# Reading a nanobody's interface with a CBS domain protein

The target is a CBS domain-containing protein from Oscillospiraceae, possibly just one domain of the full protein. Its binding site combines helical surface with neighbouring loops and carries several acidic side chains.

Target sequence: MKVRDIMTNPAISVTGEDTVCEAARVMQAHNIGALPVVSEKNTVDGIVTDRDIVLRTVSRGKDACEMKVKDIMTTEVEKITPDTDIKDAVKRLGTDKIRRVPVIEKNELVGMLSIGDIATQSGFNAEIAEAICEISK

Starting nanobody: QVQLQESGGGLVQAGGSLRLSCAASGTSLSDLRMGWYRQAPGKERELVAGISITGSSYYADSVKSRFTISRDNAKNTVYLQMNSLKPEDTAVYYCAARELGIPRYAYWGQGTQVTVSS

Computed backbone of the complex, before any changes:
């Protein structure tokens, strides 16, 4: 089973020119805590999280509706490919301590893989439990 | 179904001004990020200006300080004020909209021709 078989497609994403409050509205509307940040060419420039918003705008007293996502995003982004085997992807999530990872093909965003996506499949319970343990450390 | 309708294009002399309007129907613009694109003959379509759901704006370098995008959510309309027009601004201008969380502009007007004579 490959990442492409179970990944979320299309990925919900934002651009660097979107405001931070627009990103927060997307997070709320889709009940997700992390968004890939893409260019006009659909390349992944970064990732922005609800934690980033708290720590880089709200805690600093900044107006999220005047700040841009590119100003607070993380630019070192862990990525996988659609041809990655699911067991390897689960181990990668655990090792990298992340719950969601952008899926990239030819330098373009094609999907998003979460532990939740894998958990809806039978046959990976041991791998998921190990990954959650690693993320929680 | 979202429909966008541009108006206000036409022929203008260099140095002149035009105001484009984009009226939306089938949805409220208050939840959409809006933009103006243009396409000159033989060139790729390019983003000219964008505006967030709260009114924060963005401009291409080629039009910065000369063009102003604005929105009036009560009238469900977006505007592009174009001042100090140059022959290089001649193009078909398109109003475009996208949903938050989907960076690709999916809703487009039919376009309005702007021609700037020297």
């Amino acid at each position: 089973m490959k990442v492409r078989d179970i990944m979320t497609n299309p990925a919900i994403s934002v651009t660097g020119e979107d405001t931070v409050c627009e990103a927060a509205r997307v997070m709320q509307a889709h009940n997700i805590g992390a968004l890939p940040v893409v260019s006009e060419k659909n390349t992944v420039d970064g990732i922005v999280t609800d934690r980033d918003i708290v720590l880089r705008t709200v805690s600093r007293g900044k107006d999220a509706c005047e700040m841009k996502v590119k100003d607070i995003m993380t630019t070192e982004v862990e990525k996988i490919t659609p041809d990655t085997d699911i067991k390897d992807a689960v181990k990668r999530l655990g090792t990298d301590k992340i719950r969601r990872v952008p899926v990239i093909e030819k330098n373009e965003l094609v999907g998003m893989l979460s532990i939740g996506d894998i958990a809806t499949q039978s046959g990976f319970n041991a791998e998921i439990a190990e990954a959650i343990c690693e993320i929680s450390k | 179904q979202v429909q966008l309708q541009e108006s206000g294009g036409g022929l203008v002399q260099a140095g002149g001004s035009l105001r484009l309007s984009c009226a939306a129907s089938g949805t409220s613009l208050s939840d959409l990020r809006m933009g103006w694109y243009r396409q000159a003959p033989g060139k790729e379509r390019e983003l000219v200006a964008g505006i967030s759901i709260t009114g924060s704006s963005y401009y291409a370098d080629s039009v910065k300080s000369r063009f102003t995008i604005s929105r009036d959510n009560a009238k469900n309309t977006v505007y592009l004020q174009m001042n100090s027009l140059k022959p290089e601004d001649t193009a078909v201008y398109y109003c475009a909209a996208r949903e938050l969380g989907i960076p690709r502009y999916a809703y487009w007007g039919q376009g309005t021709q702007v021609t700037v004579s020297s």

Residues are numbered sequentially along each chain, without an antibody numbering scheme. All structures and outcomes here are computed, and none is measured.

At the start, the nanobody's CDR1 loop forms salt bridges, from Asp31 to target Arg25 and from Arg33 to target Asp18 and Glu22. CDR2 and CDR3 supply the other main contacts. Every edit is made in the nanobody, and each mutant is built from and compared with the current lead, the best design so far.

## The target helix and its neighbouring loops

What does I53L/S56R, a pair of CDR2 edits, do?

Prediction: The modelled interface deteriorates. Leu53 keeps the backbone hydrogen bond to target Glu22 but loses isoleucine's packing against Glu22 and Arg25. Arg56 reaches further than serine, meeting target Thr19 and Lys68 and forming a salt bridge and hydrogen bond with Glu66. The lost packing may outweigh these gains, though neither edit is tested alone.

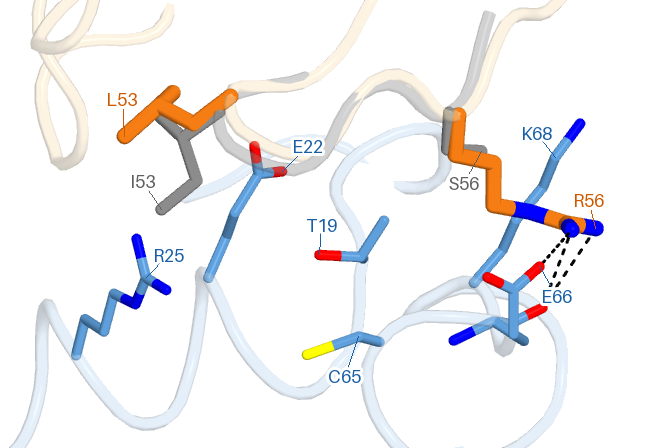
I53L/S56R near target Glu22, Arg25 and Glu66, with old side chains gray, new ones orange and target residues blue. Here and below, any dashes link polar atoms that lie close in one sampled model; the description keeps to bonds found in a majority of the models.

How does I53H/L100G, spanning CDR2 and CDR3, fare?

Prediction: Predicted affinity is far lower, and the mutant cannot be placed reliably on the target. Binder Ile53 and Leu100 both rest against target Glu22 and Arg25, whose side chains have nonpolar stems. A polar ring at one position and no side chain at the other probably leave that surface poorly covered.

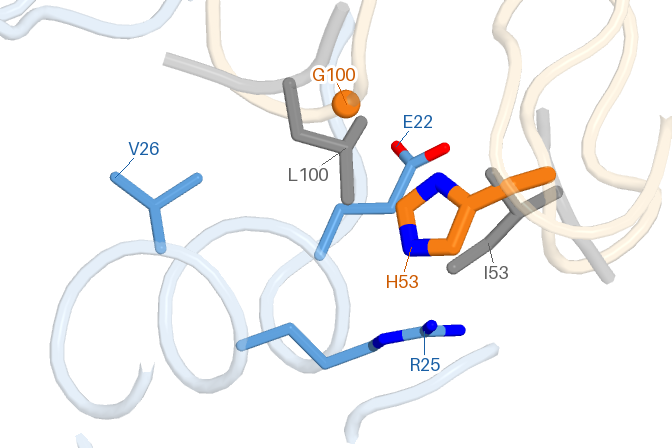
I53H/L100G laid onto the current lead's pose, beside target Glu22, Arg25 and Val26.

What follows from S57D in CDR2?

Prediction: The modelled interface is essentially unchanged. Neither serine nor aspartate makes lasting contact with the target, so the added charge seems to have little to act on. The starting design remains the current lead.

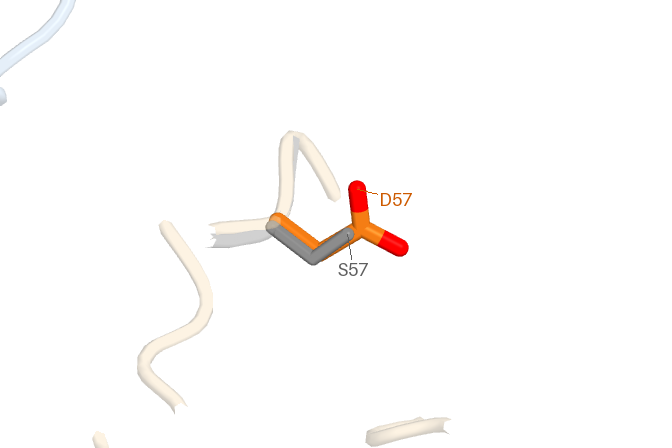
S57D, with no target residue close enough to be drawn.

What is the effect of T54H/S56L in CDR2?

Prediction: The modelled interface improves. Thr54 only grazes target Cys21 and Cys65, whereas His54 lies against both. Leu56 turns serine's faint contact into packing with target Thr19, Glu66 and Lys68. Both larger side chains appear to fill spare room, so the credit cannot be divided. This mutant becomes the current lead.

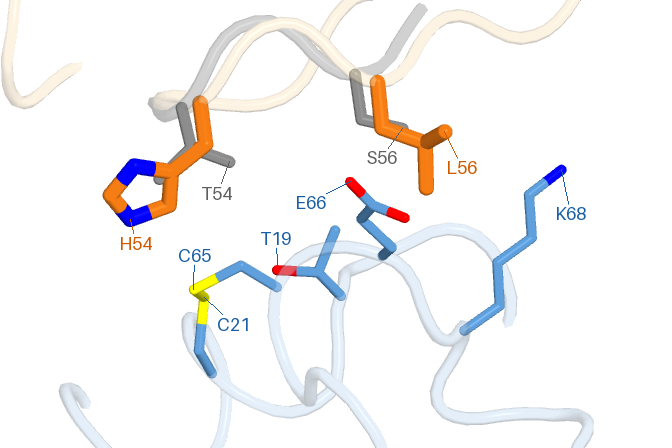
T54H/S56L among target Thr19, Cys21, Cys65, Glu66 and Lys68.

What happens with I53R alone?

Prediction: Predicted affinity drops sharply, and no dependable binding arrangement emerges. Arginine might pair with target Glu22, but it also brings positive charge close to Arg25. Together with the earlier mutants, this suggests that the position depends on isoleucine's compact, branched shape.

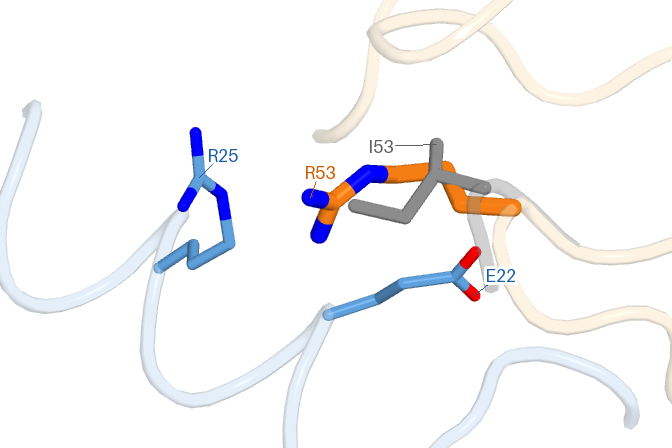
I53R beside target Glu22 and Arg25.

How does Y58F/L100Q, in CDR2 and CDR3, compare?

Prediction: The modelled interface deteriorates greatly, leaving the nanobody's placement uncertain. Phe58 removes the hydroxyl from a ring that touches target Glu17, while Gln100 puts a polar amide where leucine covers target Glu22 and Arg25. Losing that nonpolar cover is a plausible cause, but the edits are not separated.

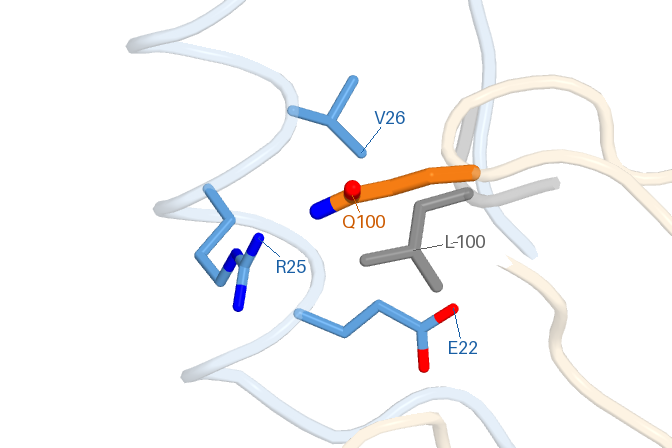
The L100Q edit near target Glu22, Arg25 and Val26.

What comes of R98T/P103T in CDR3?

Prediction: Predicted affinity is much lower, with no trustworthy pose. Threonine cannot reproduce Arg98's salt bridge to target Asp18. The other edit removes a rigid proline that nestles against target Ser13, Val14, Thr15 and Val38. Either loss could unsettle the loop.

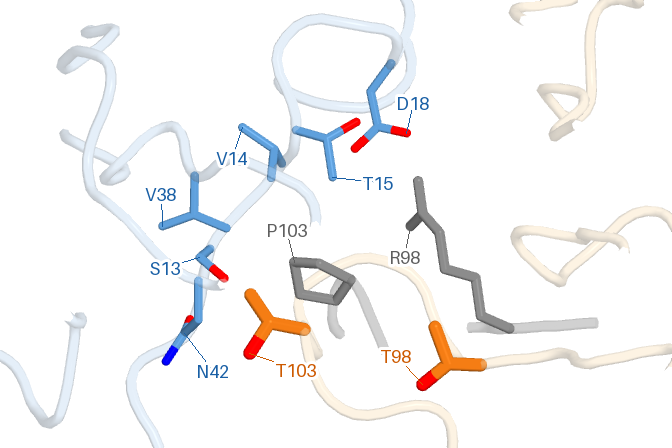
R98T/P103T near target Ser13, Val14, Thr15, Asp18 and Val38.

## CDR2 and the CDR3 contacts across from it

What does Y58N do in CDR2?

Prediction: Predicted affinity is higher, and Y58N joins the current lead. Asparagine touches target Glu17 just as tyrosine does, so the contacts do not explain the gain. They do show that an aromatic ring is unnecessary for reaching this acidic residue.

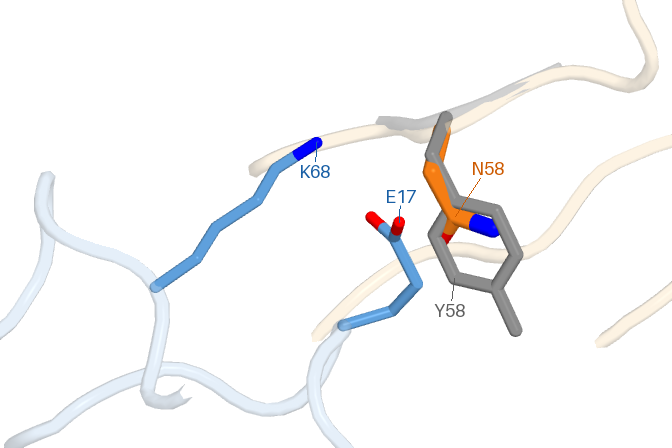
Y58N with target Glu17 and Lys68.

How does the nanobody respond to S52D in CDR2?

Prediction: The modelled interface becomes far worse, and the pose is no longer reliable. Ser52 only brushes target Thr19 and Glu22. Aspartate adds bulk and a negative charge near Glu22, which may cause crowding or repulsion. Even a lightly contacting position can be hard to change.

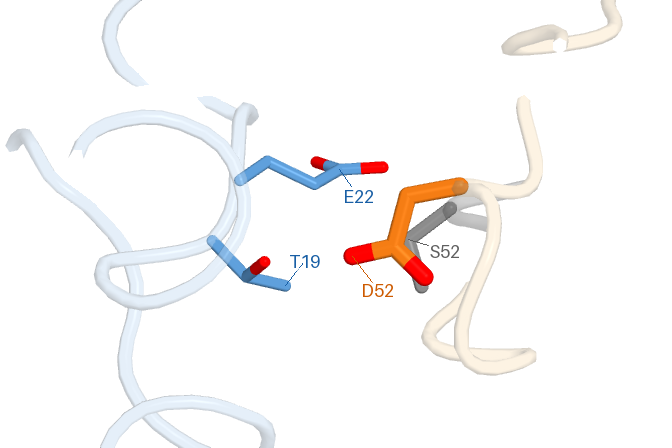
S52D laid onto the current lead's pose, beside target Thr19 and Glu22.

Where does L56F/L100R, in CDR2 and CDR3, leave the design?

Prediction: Predicted affinity falls steeply, without a credible placement. Phenylalanine may be too bulky for leucine's place against target Thr19, Glu66 and Lys68. Arg100 replaces nonpolar packing on target Glu22 and Arg25 with a charge that could repel the latter. Either edit may be responsible.

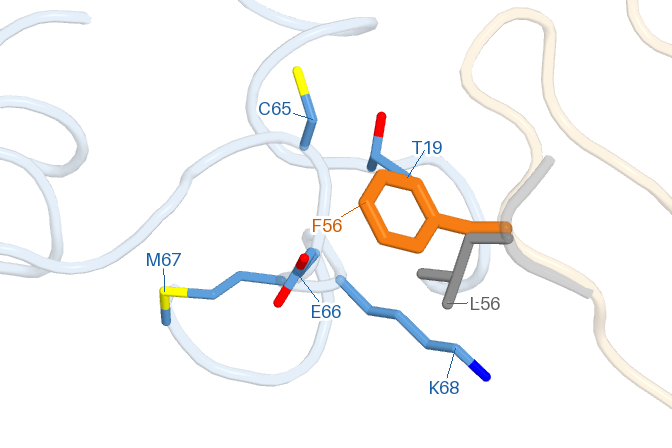
The L56F edit laid onto the current lead's pose, near target Thr19, Glu66 and Lys68.

What is the result of H54M in CDR2?

Prediction: The modelled interface deteriorates. Methionine keeps histidine's contact with target Cys65 but loses Cys21, and binder Leu47 in the framework also loses contact with target Glu40. A flat ring may fit this spot better than a flexible chain, and the distant loss suggests a small shift of the whole nanobody.

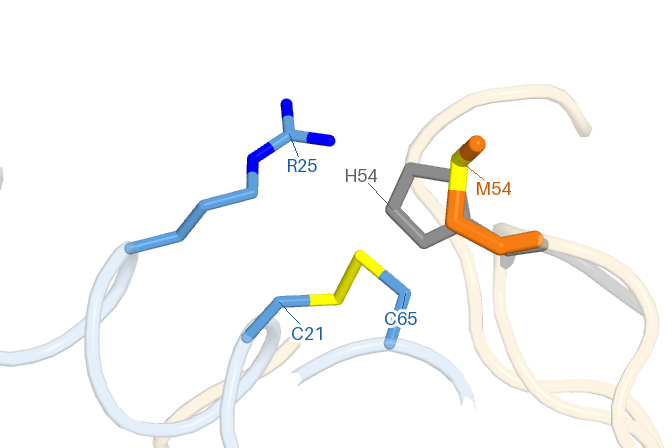
H54M near target Cys21, Arg25 and Cys65.

How does I53E/G101Q, in CDR2 and CDR3, turn out?

Prediction: Predicted affinity is far lower, and the binding arrangement is unresolved. Glu53 places an acid where isoleucine lies against target Glu22 and Arg25. Gln101 adds a side chain where glycine makes a backbone-to-backbone hydrogen bond with target Ser13. Both repulsion and crowding are possible.

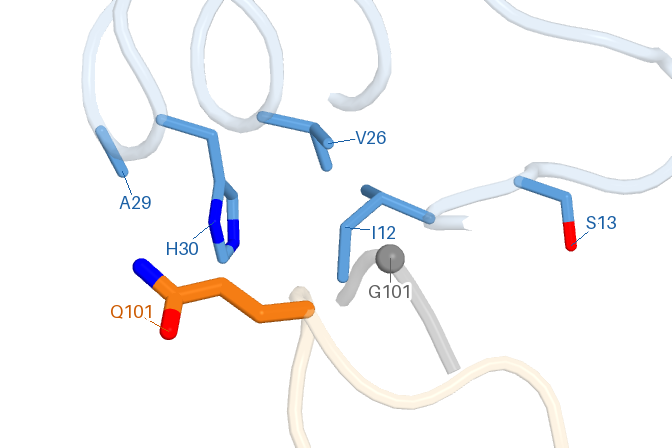
The G101Q edit laid onto the current lead's pose, near target Ile12, Ser13, Val26 and His30.

## CDR3 and the contacts on either side

What does R98Y do in CDR3?

Prediction: The modelled interface deteriorates severely, with no well-defined pose. Tyrosine is large and can form hydrogen bonds, but lacks the charge for arginine's salt bridge to target Asp18. Because this edit stands alone, it is good evidence that Arg98 matters, probably through that pairing.

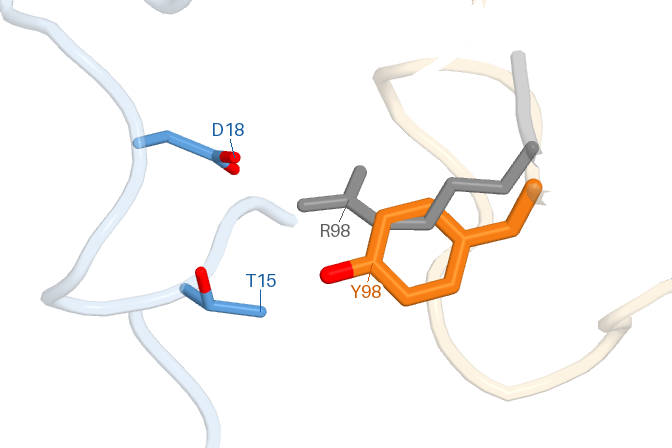
R98Y beside target Thr15 and Asp18.

What follows from R33K/G101P, in CDR1 and CDR3?

Prediction: Predicted affinity is much lower, and placement becomes unreliable. Arg33 bridges target Asp18 and Glu22 and hydrogen-bonds to the backbone of Glu17. Lysine keeps the charge but lacks the broad, forked tip suited to that network. Proline restricts the backbone and has no amide hydrogen, which could disrupt Gly101's bond to target Ser13. The two effects remain entangled.

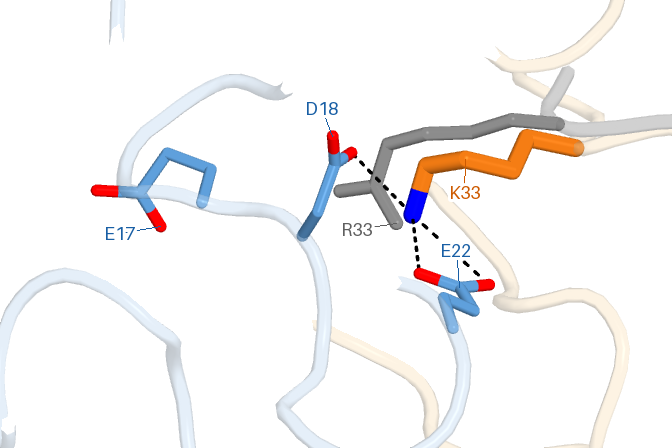
The R33K edit among target Glu17, Asp18 and Glu22.

How does L100E/G101I, at adjacent CDR3 positions, fare?

Prediction: The modelled interface is far poorer, and no convincing pose remains. Glu100 puts negative charge where leucine covers target Glu22 and Arg25. Ile101 adds branched bulk where glycine's backbone meets target Ser13. Either could push the loop away.

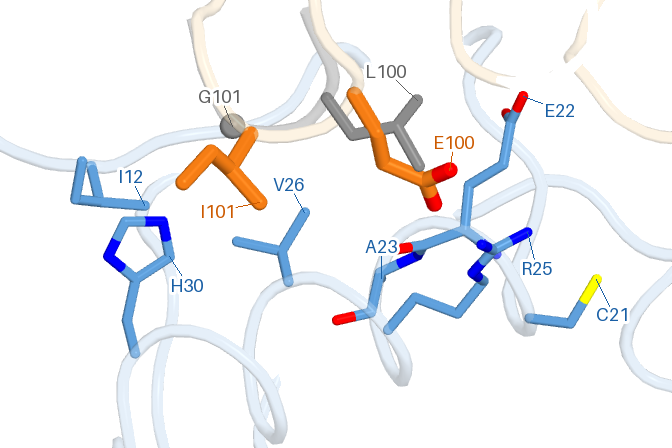
L100E/G101I laid onto the current lead's pose, near target Ile12, Glu22, Arg25 and Val26.

What is the effect of S52N/R98W, in CDR2 and CDR3?

Prediction: Predicted affinity drops a long way, with the nanobody's position left in doubt. Tryptophan removes the salt bridge to target Asp18, which could be enough given R98Y. Asn52 may also crowd target Thr19 and Glu22, but this mutant cannot show that.

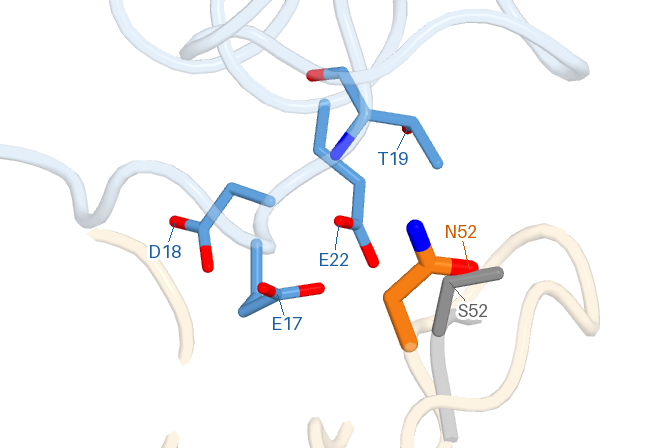
The S52N edit laid onto the current lead's pose, near target Asp18, Thr19 and Glu22.

What happens with G101T alone in CDR3?

Prediction: The modelled interface deteriorates greatly and yields no dependable pose. Threonine could in principle keep the backbone hydrogen bond to target Ser13. The outcome therefore suggests that the loop needs glycine's small size or backbone freedom, which fits the glutamine, proline and isoleucine mutants too.

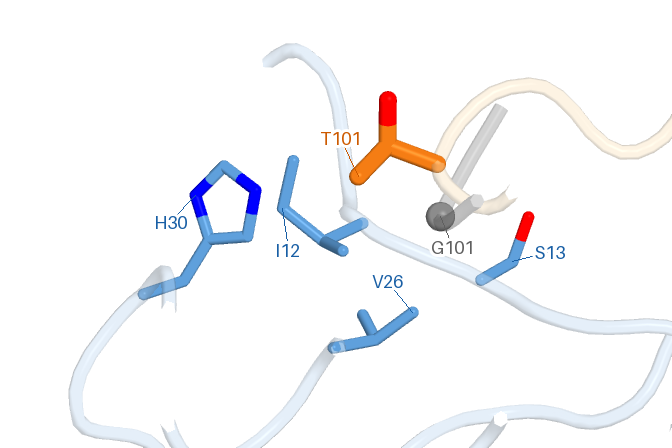
G101T among target Ile12, Ser13, Val26 and His30.

What does L56I/I102Y, in CDR2 and CDR3, do?

Prediction: Predicted affinity is higher, and this mutant becomes the current lead. Ile56 keeps leucine's contacts with target Thr19 and Glu66 but gives up Lys68. Ile102 only skims target Ser13, whereas Tyr102 settles against Ile12. That new nonpolar contact may drive the gain, although neither edit is isolated.

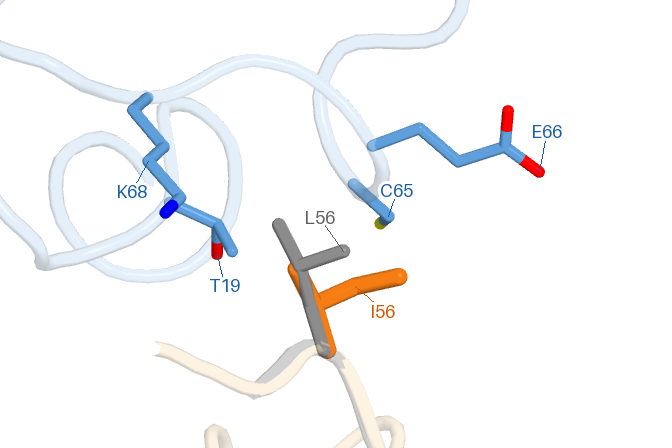
The L56I edit near target Thr19, Cys65, Glu66 and Lys68.

## The whole interface

The best design carries T54H/S56I/Y58N/I102Y relative to the start. Its predicted affinity is far higher, and its interface is modelled with confidence. In this complex, binder His54 rests on target Cys65 without the earlier Cys21 contact, and framework Tyr37 touches and hydrogen-bonds to target Glu40.

Final nanobody: QVQLQESGGGLVQAGGSLRLSCAASGTSLSDLRMGWYRQAPGKERELVAGISIHGISNYADSVKSRFTISRDNAKNTVYLQMNSLKPEDTAVYYCAARELGYPRYAYWGQGTQVTVSS

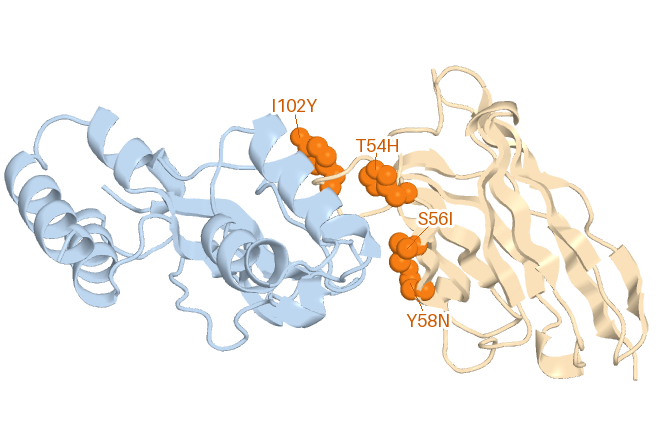
The whole final complex, with the target pale blue, the binder pale orange and side chains that differ from the start as orange spheres.

The predictions favor keeping the central contacts: binder Arg98 against target Asp18, Ile53 against Glu22 and Arg25, and Gly101 beside Ser13. They also support retaining binder Arg33, Leu100 and Pro103, though these change only in paired edits. Binder Asp31 keeps its salt bridge to target Arg25 but is never varied.

Around that centre, the predictions favor histidine at binder position 54 near target Cys65, a medium-sized aliphatic side chain at 56 over Thr19 and Glu66, and asparagine at 58 by Glu17. Tyrosine at 102, against target Ile12, is favored in combination with Ile56.

They argue against aspartate at binder position 52, a side chain at 101, losing the positive charge at 98, and polar or charged replacements at 53 and 100. Although the site is acidic, it appears to reward close fit and well-placed arginines more than added positive charge.